Engineer: The target is an archaeal adenylate kinase.

Target sequence: MKVVVVAGIPGSGSTTVLKHALKETDYVHVNYGDVMLEIALGMELVEERDSMRKLPPETQKKIQKKAAKAIRERSAESNIIVDTHCTIRTPSGFLPGLPQWVLGELQPDMFILIEADGDEILMRRISDTTRTRDSERLNDIKLHQEMNRATAMAYAVYTGATVKIIENHNDRLDEPVNQMKETLMR

Starting minibinder: GNDPNDEIVKQEVEILKRPGKDDDGKPVEVVTIYVLVTKKSGRKVAFVFQVIRNQEGQFKVIVKASDPDITDADEAIIDAAKKIAILLLLQ

The predicted pose of the binder on its target:
Amino acid sequence: MKVVVVAGIPGSGSTTVLKHALKETDYVHVNYGDVMLEIALGMELVEERDSMRKLPPETQKKIQKKAAKAIRERSAESNIIVDTHCTIRTPSGFLPGLPQWVLGELQPDMFILIEADGDEILMRRISDTTRTRDSERLNDIKLHQEMNRATAMAYAVYTGATVKIIENHNDRLDEPVNQMKETLMR
Amino acid sequence: GNDPNDEIVKQEVEILKRPGKDDDGKPVEVVTIYVLVTKKSGRKVAFVFQVIRNQEGQFKVIVKASDPDITDADEAIIDAAKKIAILLLLQ
Repeated sequence: MKVVVVAGIPGSGSTTVLKHALKETDYVHVNYGDVMLEIALGMELVEERDSMRKLPPETQKKIQKKAAKAIRERSAESNIIVDTHCTIRTPSGFLPGLPQWVLGELQPDMFILIEADGDEILMRRISDTTRTRDSERLNDIKLHQEMNRATAMAYAVYTGATVKIIENHNDRLDEPVNQMKETLMR
Repeated sequence: GNDPNDEIVKQEVEILKRPGKDDDGKPVEVVTIYVLVTKKSGRKVAFVFQVIRNQEGQFKVIVKASDPDITDADEAIIDAAKKIAILLLLQ
């Protein structure tokens, strides 16, 4: 059974594309952060999601590994599609969303990047809150998607997986949905 | 709040011209202008202007702002950006 990773930066519409595509596939959807939270709650390390980032780095690494292993084990019975971050922008630079100790346990067969034009993403974000203006501009959005592409290829070198880019343009939802369904049926 | 004494002290502009498609999948040309305005208080307001030209030469203008409570000075920026976007599409 396959493990497929899907990622897209905020405003790419990856969640919407995924929801529609999954209605017609046998893939089981898993959010990586939700699995991590379930494990941390079950280990009584946190009482709620916001405490996750306060855990010691070594504890975070253990939870990440346990989540990857749990998802890989679930793939024995069904094809799994995992939504997660390909990279995370921080003040000190980009952090890989899937470090080596995650990839080694998860063993993805494919990475799917959901992208859109930078201005489409910006337009989607700007109407949400007054505080999102402080994070990323047009050039920052372009750089983040380029970093995701480069990093996904590095993940692919390590895992032997393929990387697929699916464009999610405004008012054309059927196109990325159909592309994802076709990709998952292969 | 819209405070007329909270004057504009900085403007940062990014421009993108690209092809696109309308709802029917027909080609269009798009110019997007992002303007980040910094006020004297340190408050920031973002404006995004999108001008779309279809195959028939018709223009559609979309404007979004991070704060719906805009000043007359902000409106002058909006008007200038619309003119620039239209000029870029006429080339």

Analyst: All structures and effects on binding here are a prediction model's estimates, not measurements.

Engineer: What happens with E14Y and V48I in the binder?

Analyst: E14, on strand 1, rests against target R137 and L138 and hydrogen-bonds to N139 and the L138 backbone. V48, on strand 3, meets target L122, M123 and I126. The pair is predicted to weaken binding greatly. No reliable bound arrangement emerges, so lost hydrogen bonds and crowding are only possible explanations.

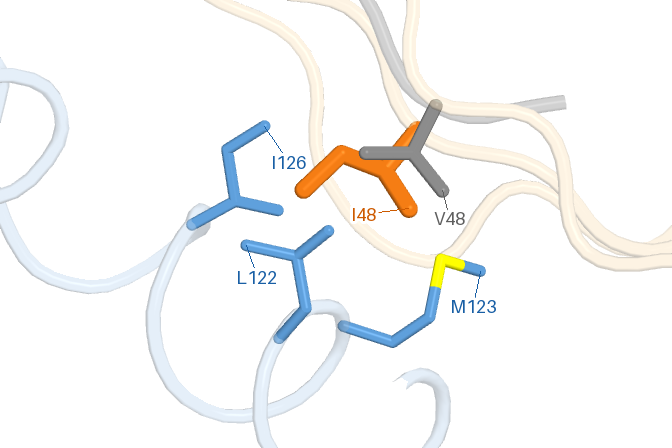
V48I overlaid on the earlier pose near target L122, M123 and I126, with the old side chain gray, the new orange and target residues blue. Throughout, dashed lines are the polar contacts of just the one model drawn; the description keeps to bonds found in a majority of the models.

Engineer: And L36W?

Analyst: L36, on strand 2, only grazes target R137. Tryptophan is expected to reduce affinity sharply. The binder's placement becomes uncertain; perhaps the large ring does not fit.

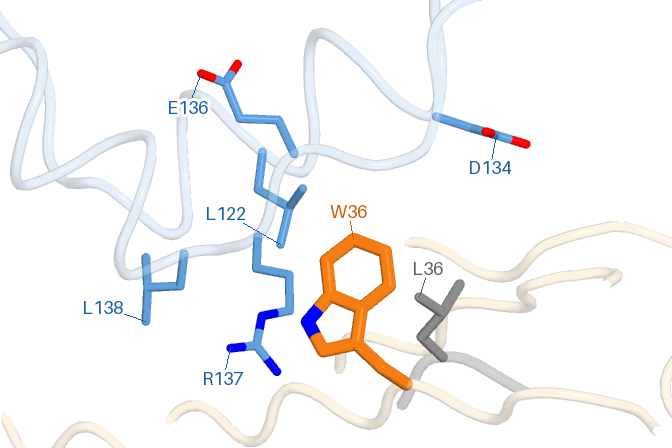
L36W with target L122, D134, E136, R137 and L138.

Engineer: How about E12I with Q50I?

Analyst: E12, on strand 1, forms a salt bridge with target R137. Q50, on strand 3, hydrogen-bonds to target D119 and touches M123. This mutant is predicted to impair binding severely, leaving its contacts unclear. Isoleucine can make neither polar interaction, so either loss could be responsible.

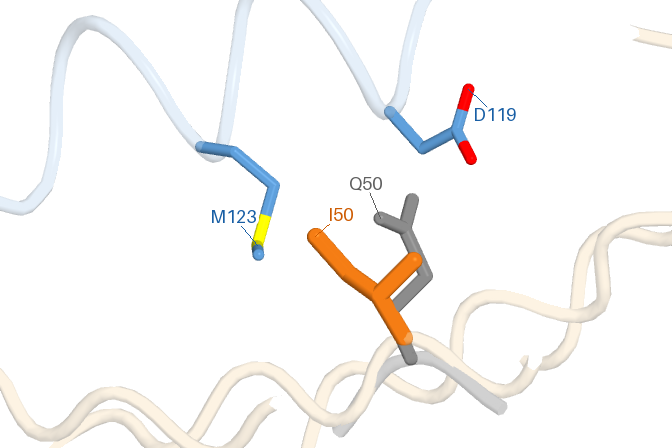
Q50I overlaid on the earlier pose near target D119 and M123.

Engineer: What does L16I do?

Analyst: L16, on strand 1, lies against target D119. The substitution is predicted to weaken binding substantially. There is no dependable complex to inspect, but isoleucine branches closer to the backbone, suggesting that shape matters beyond hydrophobicity.

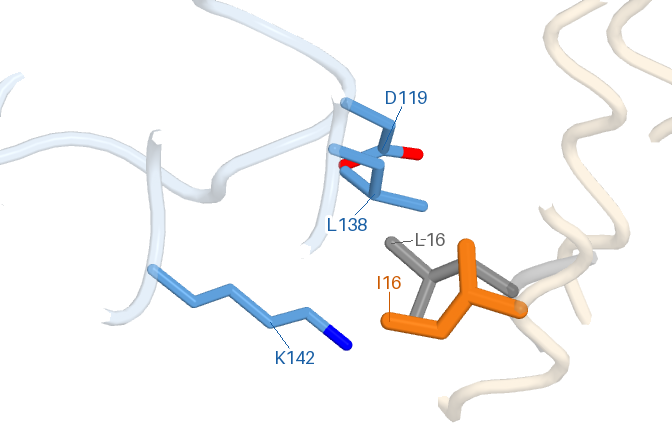
L16I with target D119, L138 and K142.

Engineer: And L16S together with I62T?

Analyst: L16 contacts target D119, while I62, on strand 4, meets target M123. These changes are expected to reduce affinity greatly. The new contacts are uncertain, though both smaller, polar side chains plausibly give up useful packing.

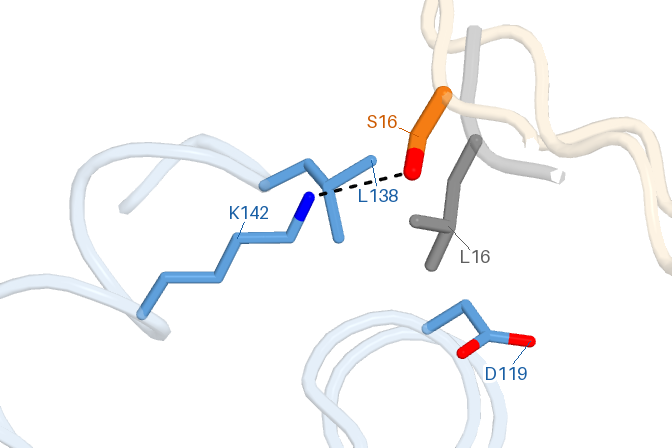
L16S with target D119, L138 and K142.

Engineer: What about L36G and K64F?

Analyst: L36 brushes target R137. K64, on strand 4, lies against target M123 and I126 and hydrogen-bonds to the M123 backbone. The combination is predicted to impair binding, and its docking is unresolved. Phenylalanine cannot supply that hydrogen bond, and glycine may loosen the strand.

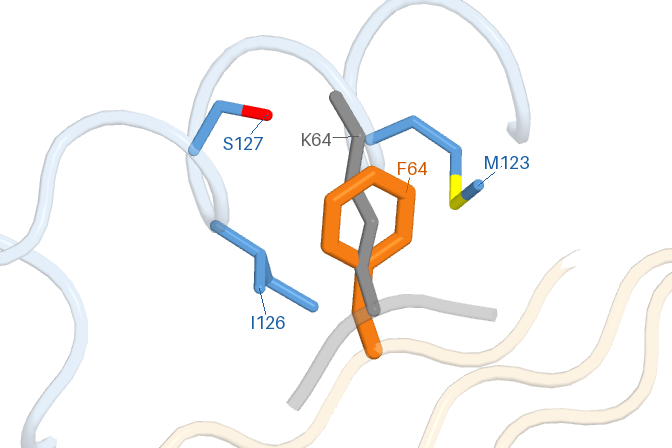
K64F with target M123, I126 and S127.

Engineer: How does Q50L with A65E fare?

Analyst: Q50 hydrogen-bonds to target D119 and contacts M123; A65, on strand 4, scarcely reaches target I126. Together they are expected to reduce affinity markedly, with no trustworthy placement. Both replacements of Q50 so far remove its polar group, a plausible cost, but neither comes alone.

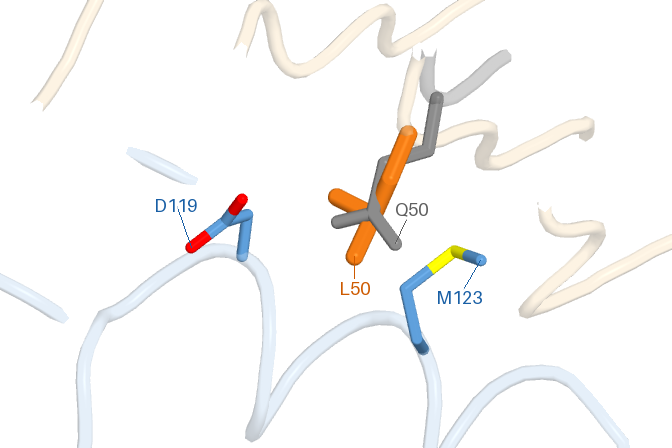
Q50L overlaid on the earlier pose near target D119 and M123.

Engineer: And E12W by itself?

Analyst: E12 pairs with the positive charge of target R137. Tryptophan is predicted to weaken binding drastically. Without a credible complex the cause is an inference: the salt bridge is lost, and the added bulk may interfere too.

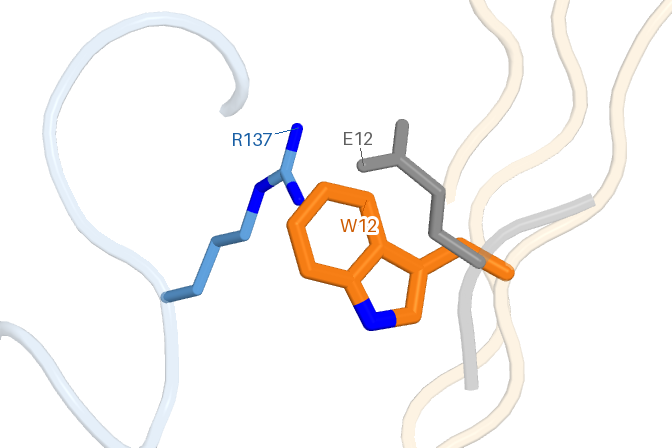
E12W overlaid on the earlier pose near target R137.

Engineer: What comes of E14I and V48F?

Analyst: E14 hydrogen-bonds to target L138 and N139, and V48 sits against the target helix at L122, M123 and I126. This pairing is predicted to impair binding heavily. Its geometry is uncertain, but it again replaces the glutamate while enlarging position 48, and either could hurt.

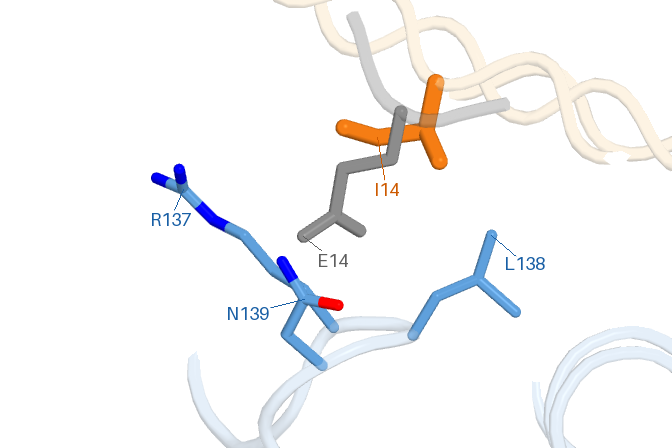
E14I overlaid on the earlier pose near target R137, L138 and N139.

Engineer: What about D23A?

Analyst: D23 sits in a binder loop near target D171, another negative charge. Alanine is expected to enhance affinity greatly. It only skims target D171 and R172, so the benefit probably comes from relieving repulsion rather than adding packing. This mutant replaces the starting sequence as the working design.

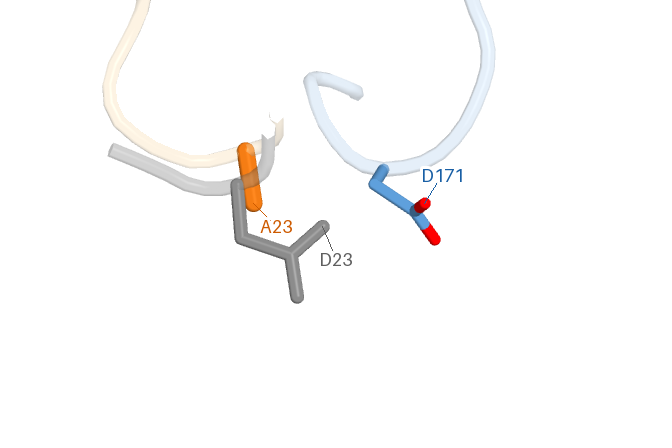
D23A with target D171.

Engineer: On that background, what do E12D and E14Y do?

Analyst: E12 forms its salt bridge with target R137, while E14 now contacts target L138 and N139 and hydrogen-bonds to both backbones. The mutant is predicted to weaken binding severely and cannot be placed reliably. Aspartate keeps the charge but may lack the reach, although E14Y could account for the loss alone.

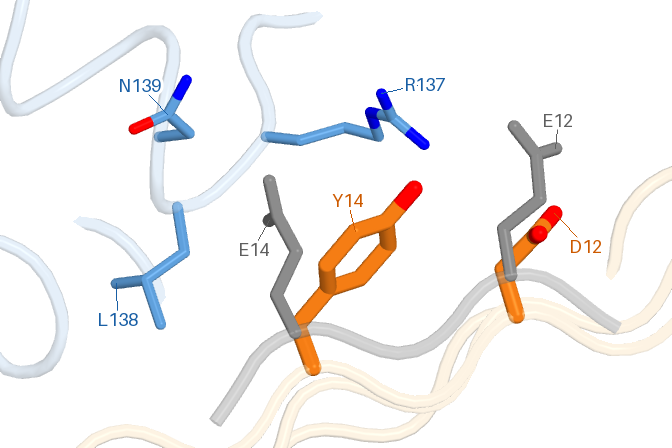
E14Y and E12D overlaid on the earlier pose near target R137, L138 and N139.

Engineer: And V48G?

Analyst: V48 rests on target L122, M123 and I126. Removing its side chain is predicted to strengthen binding. Glycine hardly contacts M123 and I126, but binder T32 gains packing against M123, and binder Y34 against I126. Meanwhile, E14 loses its contacts with target N139, and Y34 with target R137. Less bulk may let the sheet settle differently against the helix. V48G joins the working design.

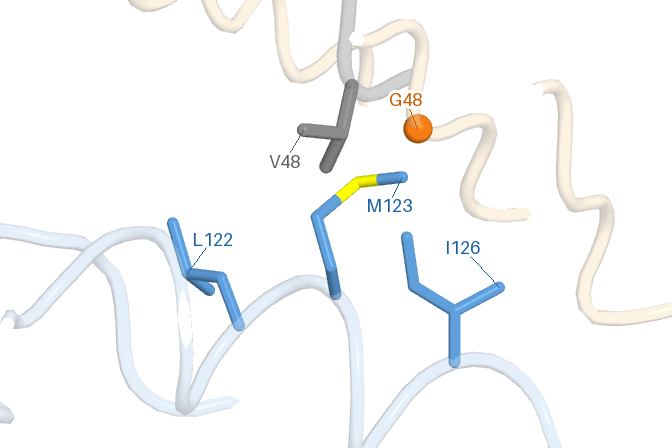
V48G with target L122, M123 and I126.

Engineer: How about A46E with F49I?

Analyst: Both are on strand 3, where A46 lightly touches target I126 and F49 grazes target M123. The pair is predicted to improve binding. E46 lies against I126 and forms salt bridges with target R131 and R133, while I49 remains marginal to the interface. Binder K64 trades its hydrogen bond to the M123 backbone for one to target S127, which it also packs against. The salt bridges are a plausible explanation, but neither substitution is assessed alone. Both are carried forward.

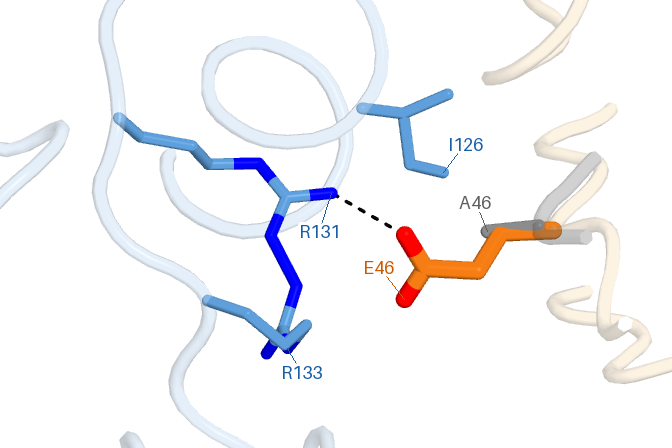
A46E with target I126, R131 and R133.

Engineer: What happens with E12L and G48Q?

Analyst: E12 has both packing and a salt bridge with target R137; G48 just reaches target M123 and I126. Relative to the working design, these substitutions are expected to reduce affinity steeply. No clear binding mode remains. Leucine removes the charge and glutamine may crowd the helix, but their effects cannot be separated.

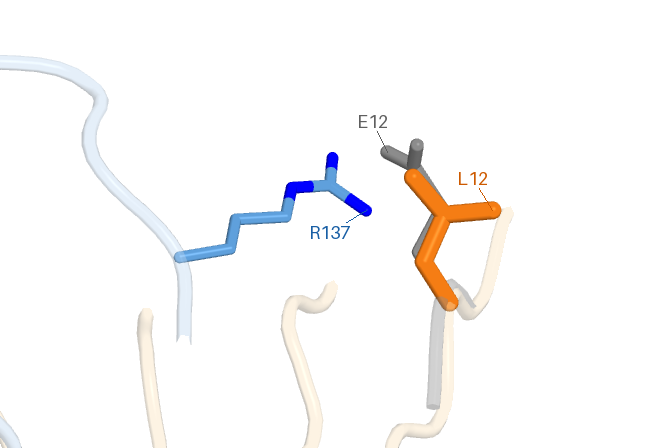
E12L overlaid on the earlier pose near target R137.

Engineer: And G25E with V30N?

Analyst: Both are on strand 2. G25 has no consistent target contact, and V30 brushes target D119. This mutant is predicted to impair binding. N30 still only brushes D119, while E25 approaches target E175, suggesting charge repulsion. Asparagine may also suit a strand less well than valine. Neither is kept.

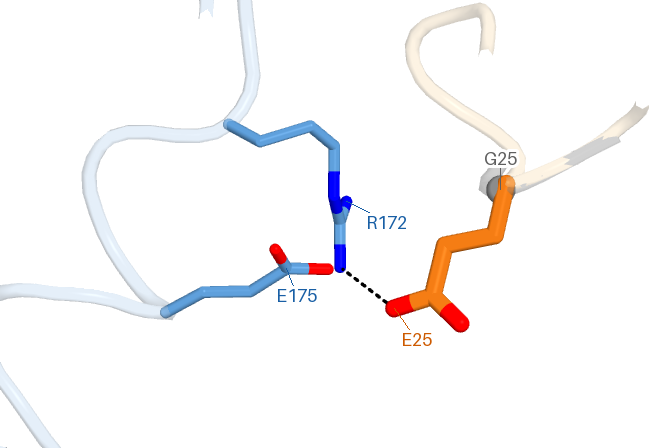
G25E with target R172 and E175.

Engineer: Which design ranks highest overall?

Analyst: The one carrying D23A, A46E, V48G and F49I, which together are predicted to strengthen binding greatly over the start.

Final sequence: GNDPNDEIVKQEVEILKRPGKDADGKPVEVVTIYVLVTKKSGRKVEFGIQVIRNQEGQFKVIVKASDPDITDADEAIIDAAKKIAILLLLQ

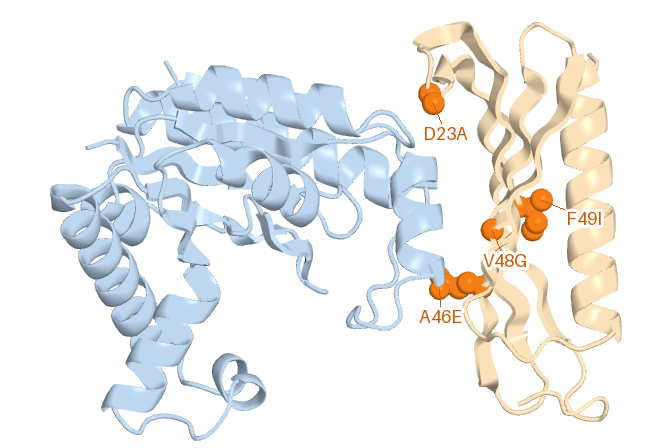
The final complex, with the target pale blue, the binder pale orange and side chains that differ from the start as orange spheres.

Engineer: What does this target want from a binder?

Analyst: The predictions favor a sheet fitted against the target helix bearing L122, M123 and I126, with complementary charges around it. On the binder, glycine suits position 48, while T32, the Y34 ring and K64 supply the packing. Target D119 is met by leucine at 16, hydrogen bonds from T32 and Q50, and a salt bridge from R18, which also pairs with target D117. Glutamates are favored at 12 for target R137, at 14 for the target L138 backbone, and at 46 for target R131 and R133, though the evidence for 14 and 46 comes from paired substitutions.

The predictions argue against acidic side chains near target D171 and possibly E175, tryptophan at 36, and reshaping L16. They also suggest avoiding bulk at 48 and hydrophobic replacements for the polar contacts at 12, 14, 50 and 64.